Client: The target is a rhodanese-like domain-containing protein from Acidiphilium acidophilum.

Target sequence: MSELRCEVSIPTAREMIAIGAGLLIDVRQAFELELEGHIPGAVHVPLFTFKNSLGKPLDQDEQEMLDAEEPDRKNAAMFVMDLNKLYFAKERPCFLCLCNSGRRSLYAAKLLSDLGYTHSYSVRGGWRDWRSPDHAAPEFLPAGILDARDGVAAA

Starting minibinder sequence: SPLAKMHVDIQTLIRNAPENGKRNVARLLLGYMQEVLAEARGRGDARAARETEAIIRYNRRVIAS

Predicted starting complex, target first:
Amino acid sequence: MSELRCEVSIPTAREMIAIGAGLLIDVRQAFELELEGHIPGAVHVPLFTFKNSLGKPLDQDEQEMLDAEEPDRKNAAMFVMDLNKLYFAKERPCFLCLCNSGRRSLYAAKLLSDLGYTHSYSVRGGWRDWRSPDHAAPEFLPAGILDARDGVAAA
Amino acid sequence: SPLAKMHVDIQTLIRNAPENGKRNVARLLLGYMQEVLAEARGRGDARAARETEAIIRYNRRVIAS
């Protein structure tokens, strides 16, 4: 397996969105949106969710997902099925996955790449950094960004 | 019905998956469907078990191609 460049900087992600080449995917759990707010322009597709509720102990599978920041098989399958509802067979944007710190979204980008969605990226630094006005300049453009415009509506 | 919706979603997902990823998509979904089947059998839900078996059979044909 080649080591994929599955991350983009925040300035690069913003540029991709501005030219219509990227779709922002918020992979956080629903309670995080309740507490931290909705991310403007993002489609919410959680990578995994816990059953609920504040104050209840996590079961073993949920604790393992929390510790690893990785979904179990059920949650991975649900994530992909939910995301596929956004896919148009002939044209699709690059997926730009975002979570709070970037770790869950990196897993999501790698999972999507393994499933053949090769223009899938994690936004480095996550929502924590996204909402800050101070950002580094773009570090790189992902390979094939100019070619990807064929899969996105005209900008 | 949740299982009927799941069946349609699985077929749509495999149909729309990139060619170089269809096998991996089917493998992910087949793994989950085996868990669903085991749960249905454990609770004695014969209809859910039969419907889940049909989904698994369909996906195995996709993997074998």

Consultant: All structures and outcomes here are computed rather than measured, so real binding may differ.

Client: What does N16Q do? The binder's N16, in helix 1, only grazes the target's N84.

Consultant: Predicted binding is essentially unchanged. Q16 hydrogen bonds to N84, and the binder's D9 gains a salt bridge with the target's K85, but these bring no evident benefit. The starting design remains the parent sequence.

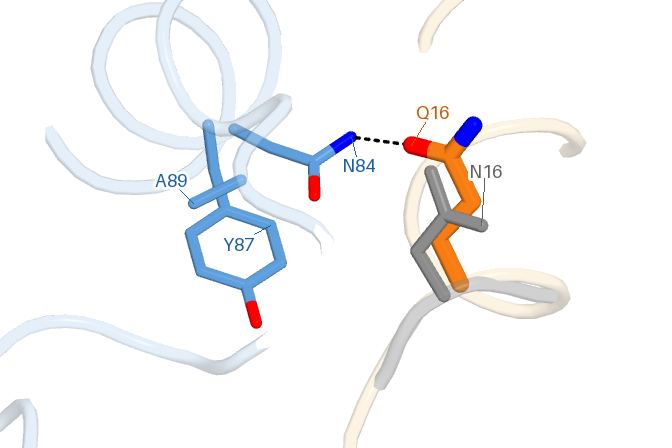
N16Q beside target N84, Y87 and A89, with the old side chain gray, the new one orange and target residues blue. Each close-up shows one of several predicted models, with close polar atoms joined by dashes; the description keeps to bonds found in a majority of the models.

Client: What about K5R? In helix 1, K5 sits near the target's K85, another positive charge.

Consultant: Predicted binding is greatly improved. R5 has no lasting target contact, while the binder's I10 gains contact with target M81 and its L28 loses target V80. Arginine is also positive, so the likely benefit is moving that charge away from K85. This variant becomes the parent sequence.

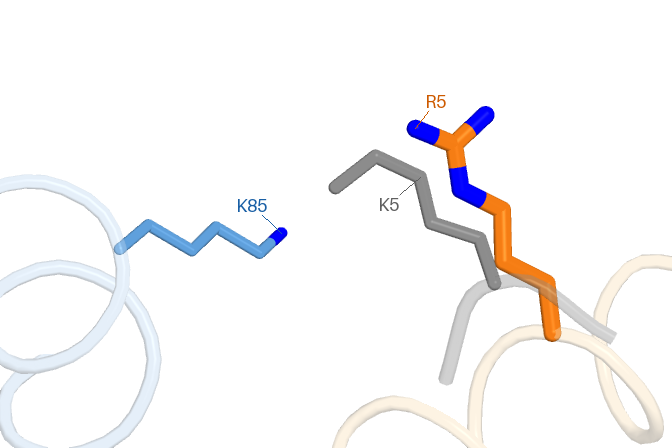
K5R shown with target K85.

Client: Next come D9E, G31Q and Y32H. D9 rests against the target's M81. In helix 2, G31 brushes target R73, and Y32 lies across K74, A77 and M78.

Consultant: Together they sharply reduce predicted binding, leaving no reliable placement for the binder. Histidine may cover less surface than tyrosine, and glutamine may crowd position 31, but their effects cannot be separated from that of D9E.

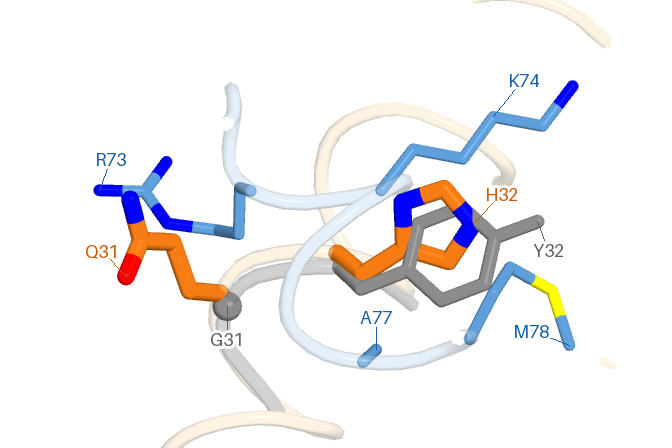
Y32H and G31Q laid onto the parent's pose, with target R73, K74, A77 and M78.

Client: And T12S, L13F and N24S? T12 lightly touches the target's N84, L13 nestles against V80, M81 and N84, and N24 hydrogen bonds to the target backbone at D114.

Consultant: Predicted binding is much reduced. S12 makes no consistent contact, F13 keeps leucine's partners, and S24 touches target L115 in place of the backbone bond. The shorter serine may be unable to reach that bond, though the bulkier phenylalanine could also contribute.

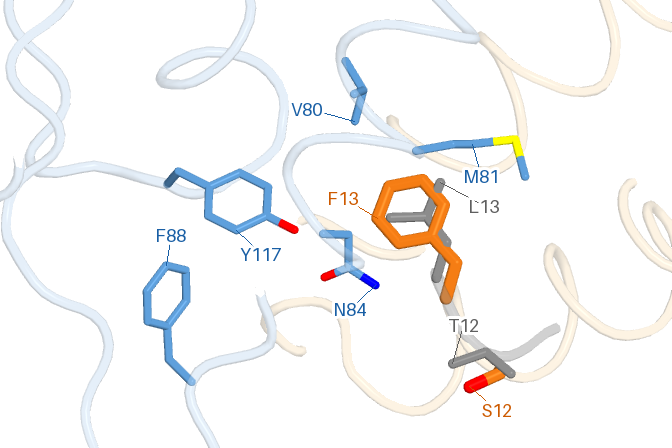
L13F and T12S near target V80, M81 and N84.

Client: Consider I10M, P18N and Y32W. I10 leans on the target's M81, P18 in the loop between helices 1 and 2 meets target G116 and Y117, and Y32 covers K74, A77 and M78.

Consultant: The result is a large reduction in predicted binding. W32 extends to target R73 and M81, and N18 hydrogen bonds to the G116 backbone. However, N18 loses Y117, M10 scarcely reaches M81, and the binder's E35 lies less closely against R73. The new contacts apparently cannot make up for a poorer fit elsewhere.

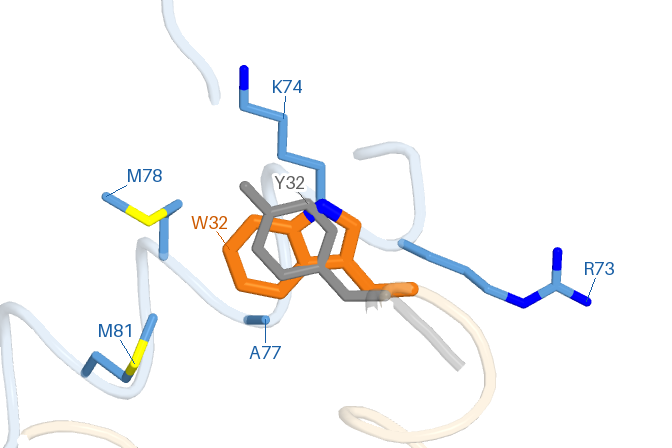
Y32W with target R73, K74, A77, M78 and M81.

Client: What happens with L13H, N20V and Y32D? L13 contacts the target's V80, M81 and N84, the loop residue N20 skims G116, and Y32 contacts K74, A77 and M78.

Consultant: Predicted binding is heavily reduced, and the binder is modelled in a different position. H13 hydrogen bonds to the target backbone at R92 and meets P93, C94 and H119. D32 bonds to target S9 and T12, while V20 finds no stable partner. Making positions 13 and 32 more polar plausibly undermines their fit to the original, largely nonpolar patch.

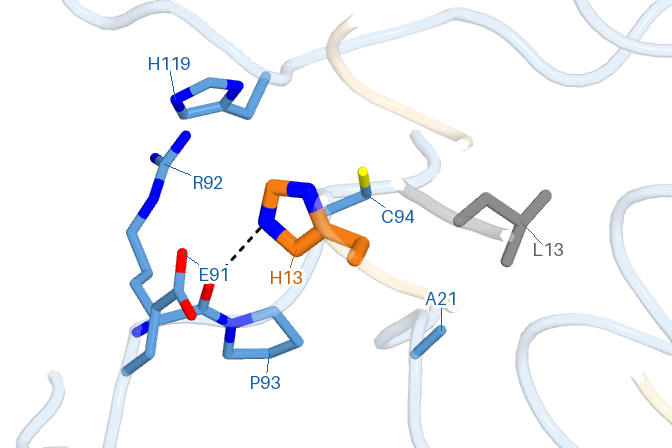
L13H with the old binder laid onto the new pose, near target R92, P93, C94 and H119.

Client: How about L29Y, Y32L and E35G, all in helix 2? L29 touches the target's M81, Y32 spans K74, A77 and M78, and E35 lies along R73, forming a salt bridge.

Consultant: This variant's predicted binding is greatly reduced, with no dependable arrangement of the complex. Glycine removes the salt bridge and tends to loosen helices, leucine lacks the broad ring, and tyrosine may be too large at 29. Any of these could be responsible.

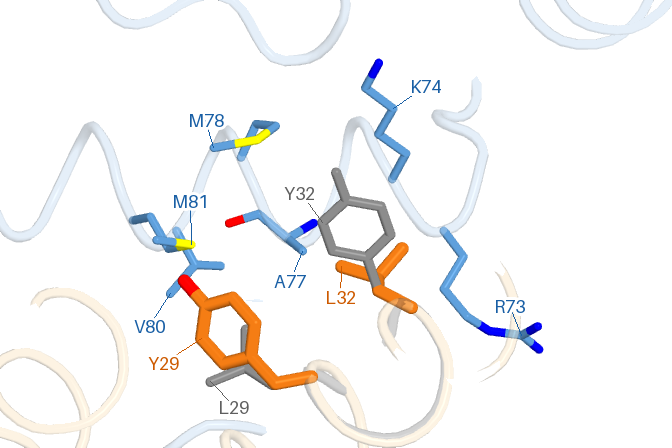
Y32L and L29Y laid onto the parent's pose, with target K74, A77, M78 and M81.

Client: What of M6I alone? M6, in helix 1, lies against the target's M81.

Consultant: It reduces predicted binding. I6 only just reaches M81. Both side chains are hydrophobic, so the difference is probably shape: methionine is long and flexible, whereas isoleucine branches close to the backbone.

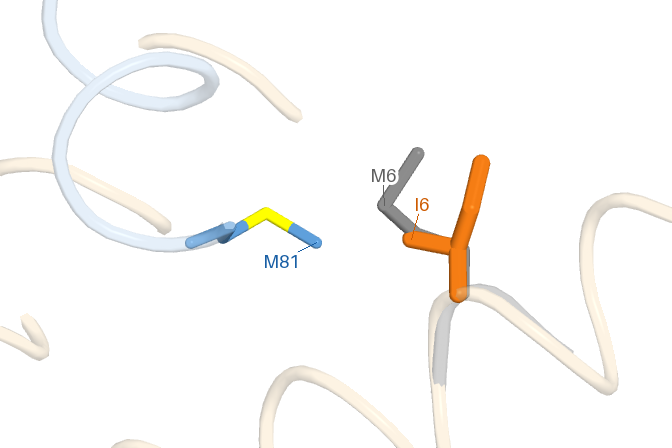
M6I beside target M81.

Client: And S65Q? S65 ends the binder and has no persistent contact with the target.

Consultant: Predicted binding is strongly reduced. Q65 stays clear of the target too, so the contacts do not explain this result.

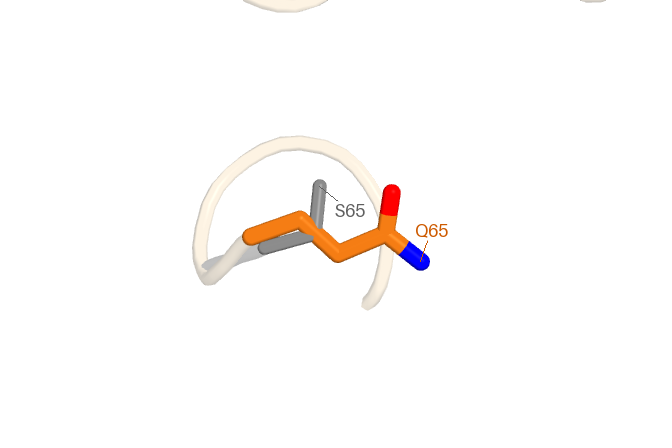
S65Q, with no target residue close enough to be drawn.

Client: What does Y32E do alone? The tyrosine sits over the target's K74, A77 and M78.

Consultant: Predicted binding is drastically reduced, and the binder has no trustworthy placement. A negative charge might seem suited to nearby R73 and K74, but this site appears to need the ring's broad surface against A77, M78 and the hydrocarbon stem of K74.

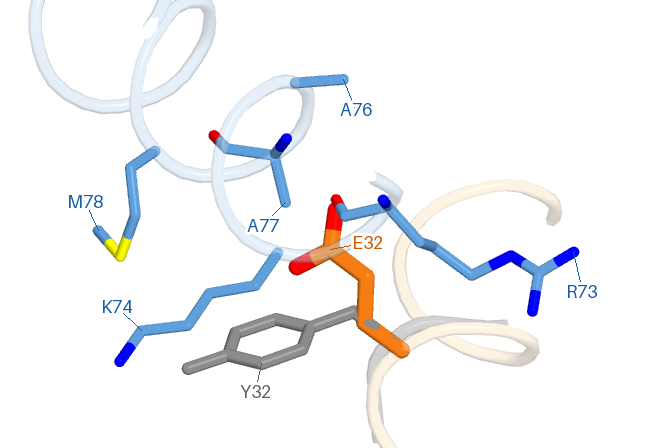
Y32E laid onto the parent's pose, with target R73, K74, A77 and M78.

Client: Take D9M, N24L and V25L. D9 meets the target's M81, N24 bonds to the D114 backbone, and V25 rests on target L115.

Consultant: They leave predicted binding much reduced. M9 still meets M81, and both leucines touch L115, with L24 also against D114. The binder's Y32 gains M81, while its E35 fits less closely against R73. Leucine's side chain cannot make the backbone hydrogen bond, which is one possible cause.

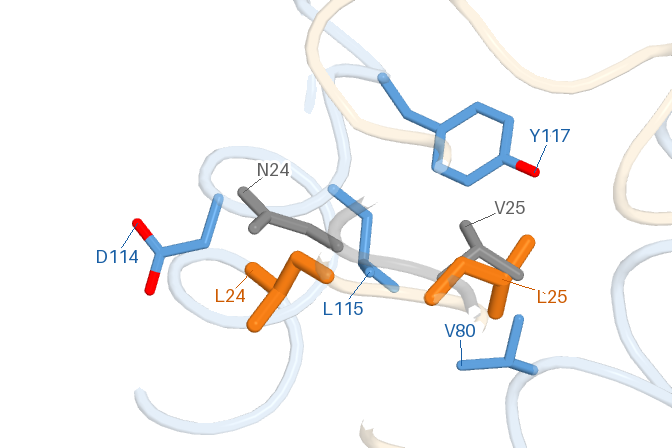
N24L and V25L near target V80, D114, L115 and Y117.

Client: What about A17L, N24K and E35W? The loop residue A17 grazes the target's Y117, N24 bonds to the D114 backbone, and E35 pairs with R73.

Consultant: A large reduction in predicted binding follows, and the complex is too uncertain to assign contacts. Tryptophan cannot form the salt bridge, and lysine may be too long to copy asparagine's bond, although neither is isolated here.

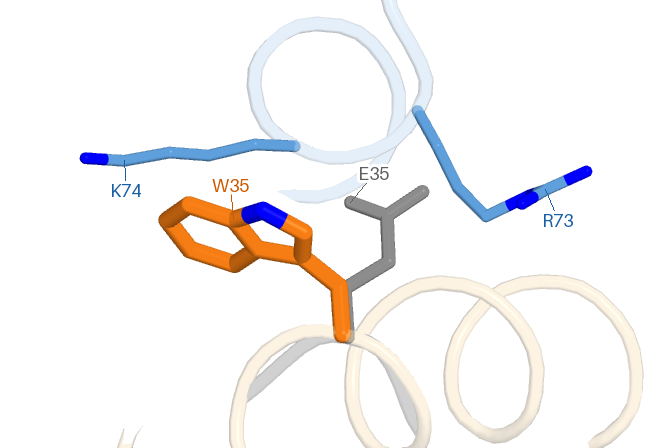
E35W laid onto the parent's pose, with target R73 and K74.

Client: And T12D, V25T and A38V? T12 brushes the target's N84, V25 contacts L115, and A38, in helix 2, has no regular target partner.

Consultant: Predicted binding is improved. D12 hydrogen bonds to N84, as the binder's N16 now does too. T25 only skims L115, and V38 remains away from the target. Aspartate is a good acceptor for the N84 amide, which may explain the gain, but no substitution can be credited alone. All three enter the parent sequence.

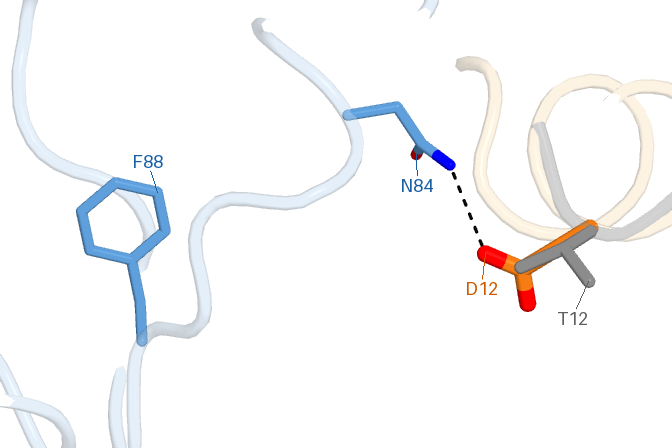
T12D beside target N84 and F88.

Client: What does I10K do? I10 sits against the target's M81.

Consultant: It reduces predicted binding severely, and no convincing complex emerges. Lysine probably brings a charge into the hydrophobic cluster around M81, where it would be costly to bury.

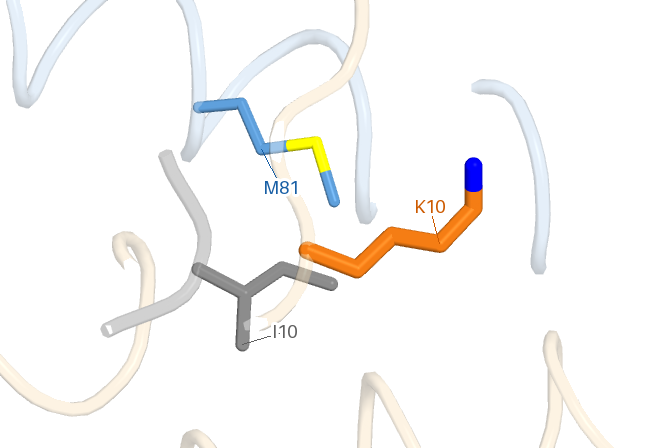
I10K shown with target M81.

Client: How does D12Y fare? D12 hydrogen bonds to the target's N84.

Consultant: Predicted binding is far reduced. Y12 hardly contacts N84, and the binder's N16 loses its bond there too. The bulky ring seems to disrupt a polar arrangement that suits a short acceptor.

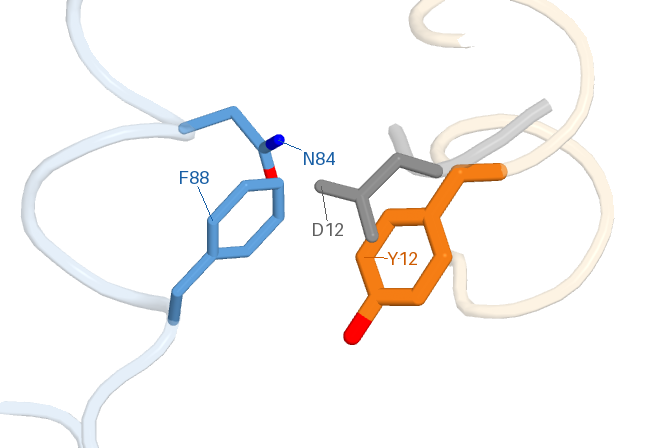
D12Y beside target N84 and F88.

Client: And N20S? N20, in the loop, makes only light contact with the target's G116.

Consultant: Here predicted binding is greatly reduced. S20 grazes G116 just as lightly, and the binder's L29 gains contact with target A77, so the contacts offer no explanation. Asparagine may help shape the loop, but that is speculation.

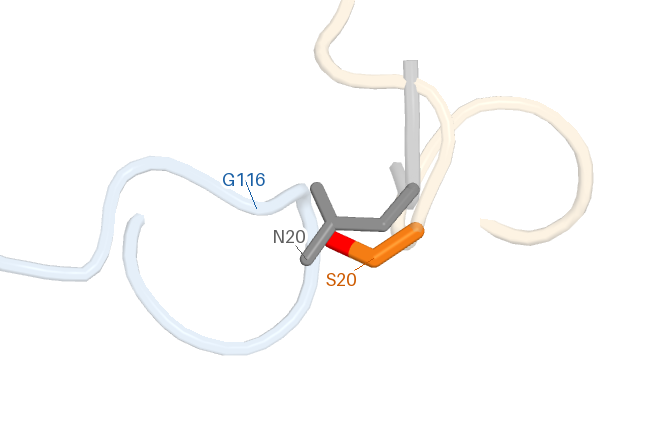
N20S near target G116.

Client: What about L29I, G31R and E35F? L29 contacts the target's M81, G31 skims R73, and E35 forms the salt bridge with R73.

Consultant: The combination sharply reduces predicted binding and leaves the binder's position uncertain. It removes a negative charge beside R73 and adds a positive one, which could cause repulsion. Crowding at 31 or isoleucine's branching at 29 may also matter.

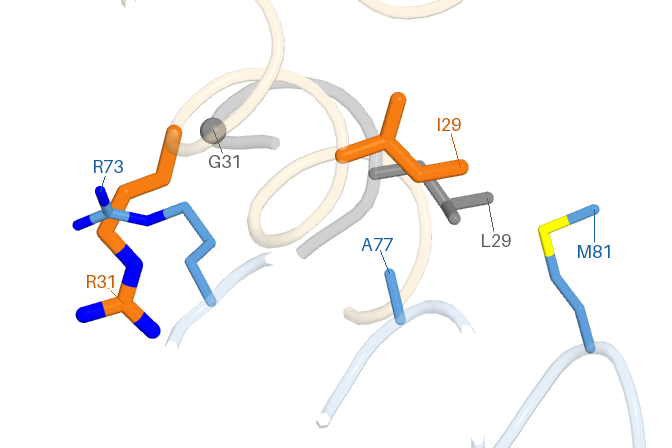
L29I and G31R laid onto the parent's pose, with target R73, A77 and M81.

Client: What does G31V do alone? The glycine just brushes the target's R73.

Consultant: Predicted binding is again much reduced, with no credible placement. Valine is uncharged, so a lack of room is the likelier reason. That would also fit the variants carrying glutamine or arginine here.

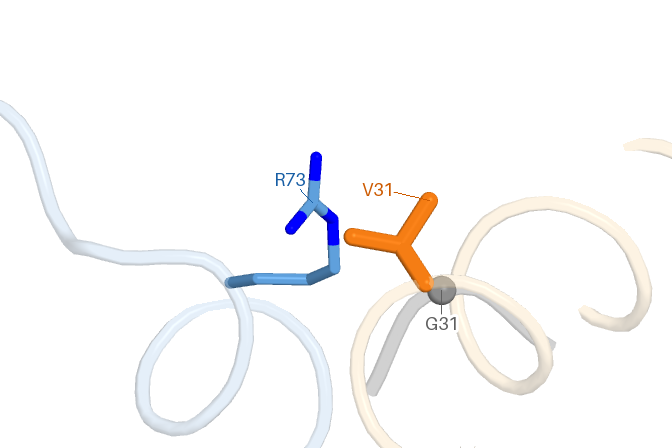
G31V laid onto the parent's pose, with target R73.

Client: Which design is best overall?

Consultant: It is the one carrying K5R, T12D, V25T and A38V. Its predicted binding is greatly improved over the start, and its interface is modelled with confidence.

Final sequence: SPLARMHVDIQDLIRNAPENGKRNTARLLLGYMQEVLVEARGRGDARAARETEAIIRYNRRVIAS

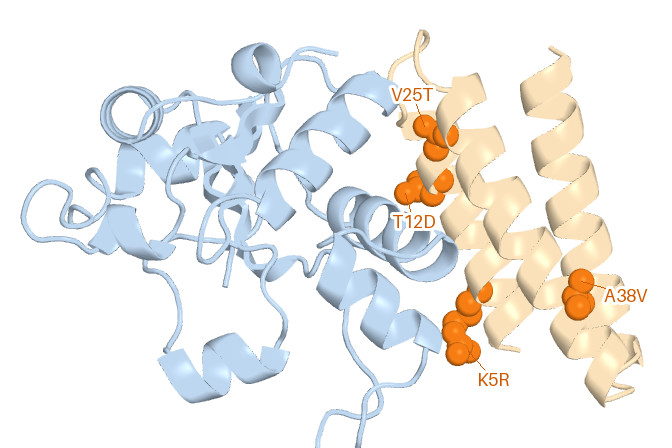
The final complex, with the target pale blue, the binder pale orange and side chains that differ from the start as orange spheres.

Client: So what does this target want from a binder?

Consultant: The predictions favor a close, mostly hydrophobic fit along the target helix running from R73 to K85. The binder's M6, D9, I10, L13 and L29 surround target M81, with L28 against A76 and A77. Position 6 prefers methionine's reach, and position 10 a nonpolar side chain. Y32 covers target R73, K74, A77 and M78, and every variant replacing it fares worse, though only glutamate is tried alone.

Around that core, the favored design has short polar side chains, D12 and N16, bonding to target N84. Its N24 bonds to the D114 backbone, P18 rests against G116 and Y117, and an acidic E35 pairs with R73. Support for keeping 18, 24 and 35 comes only from combined substitutions.

The predictions argue against lysine at 5 near the target's K85, lysine at 10, a bulky ring at 12, and replacing the small G31. They also favor retaining N20 and S65, for reasons the contacts do not reveal. Extra contacts alone do not ensure better predicted binding, especially when an existing hydrogen bond or snug fit is lost.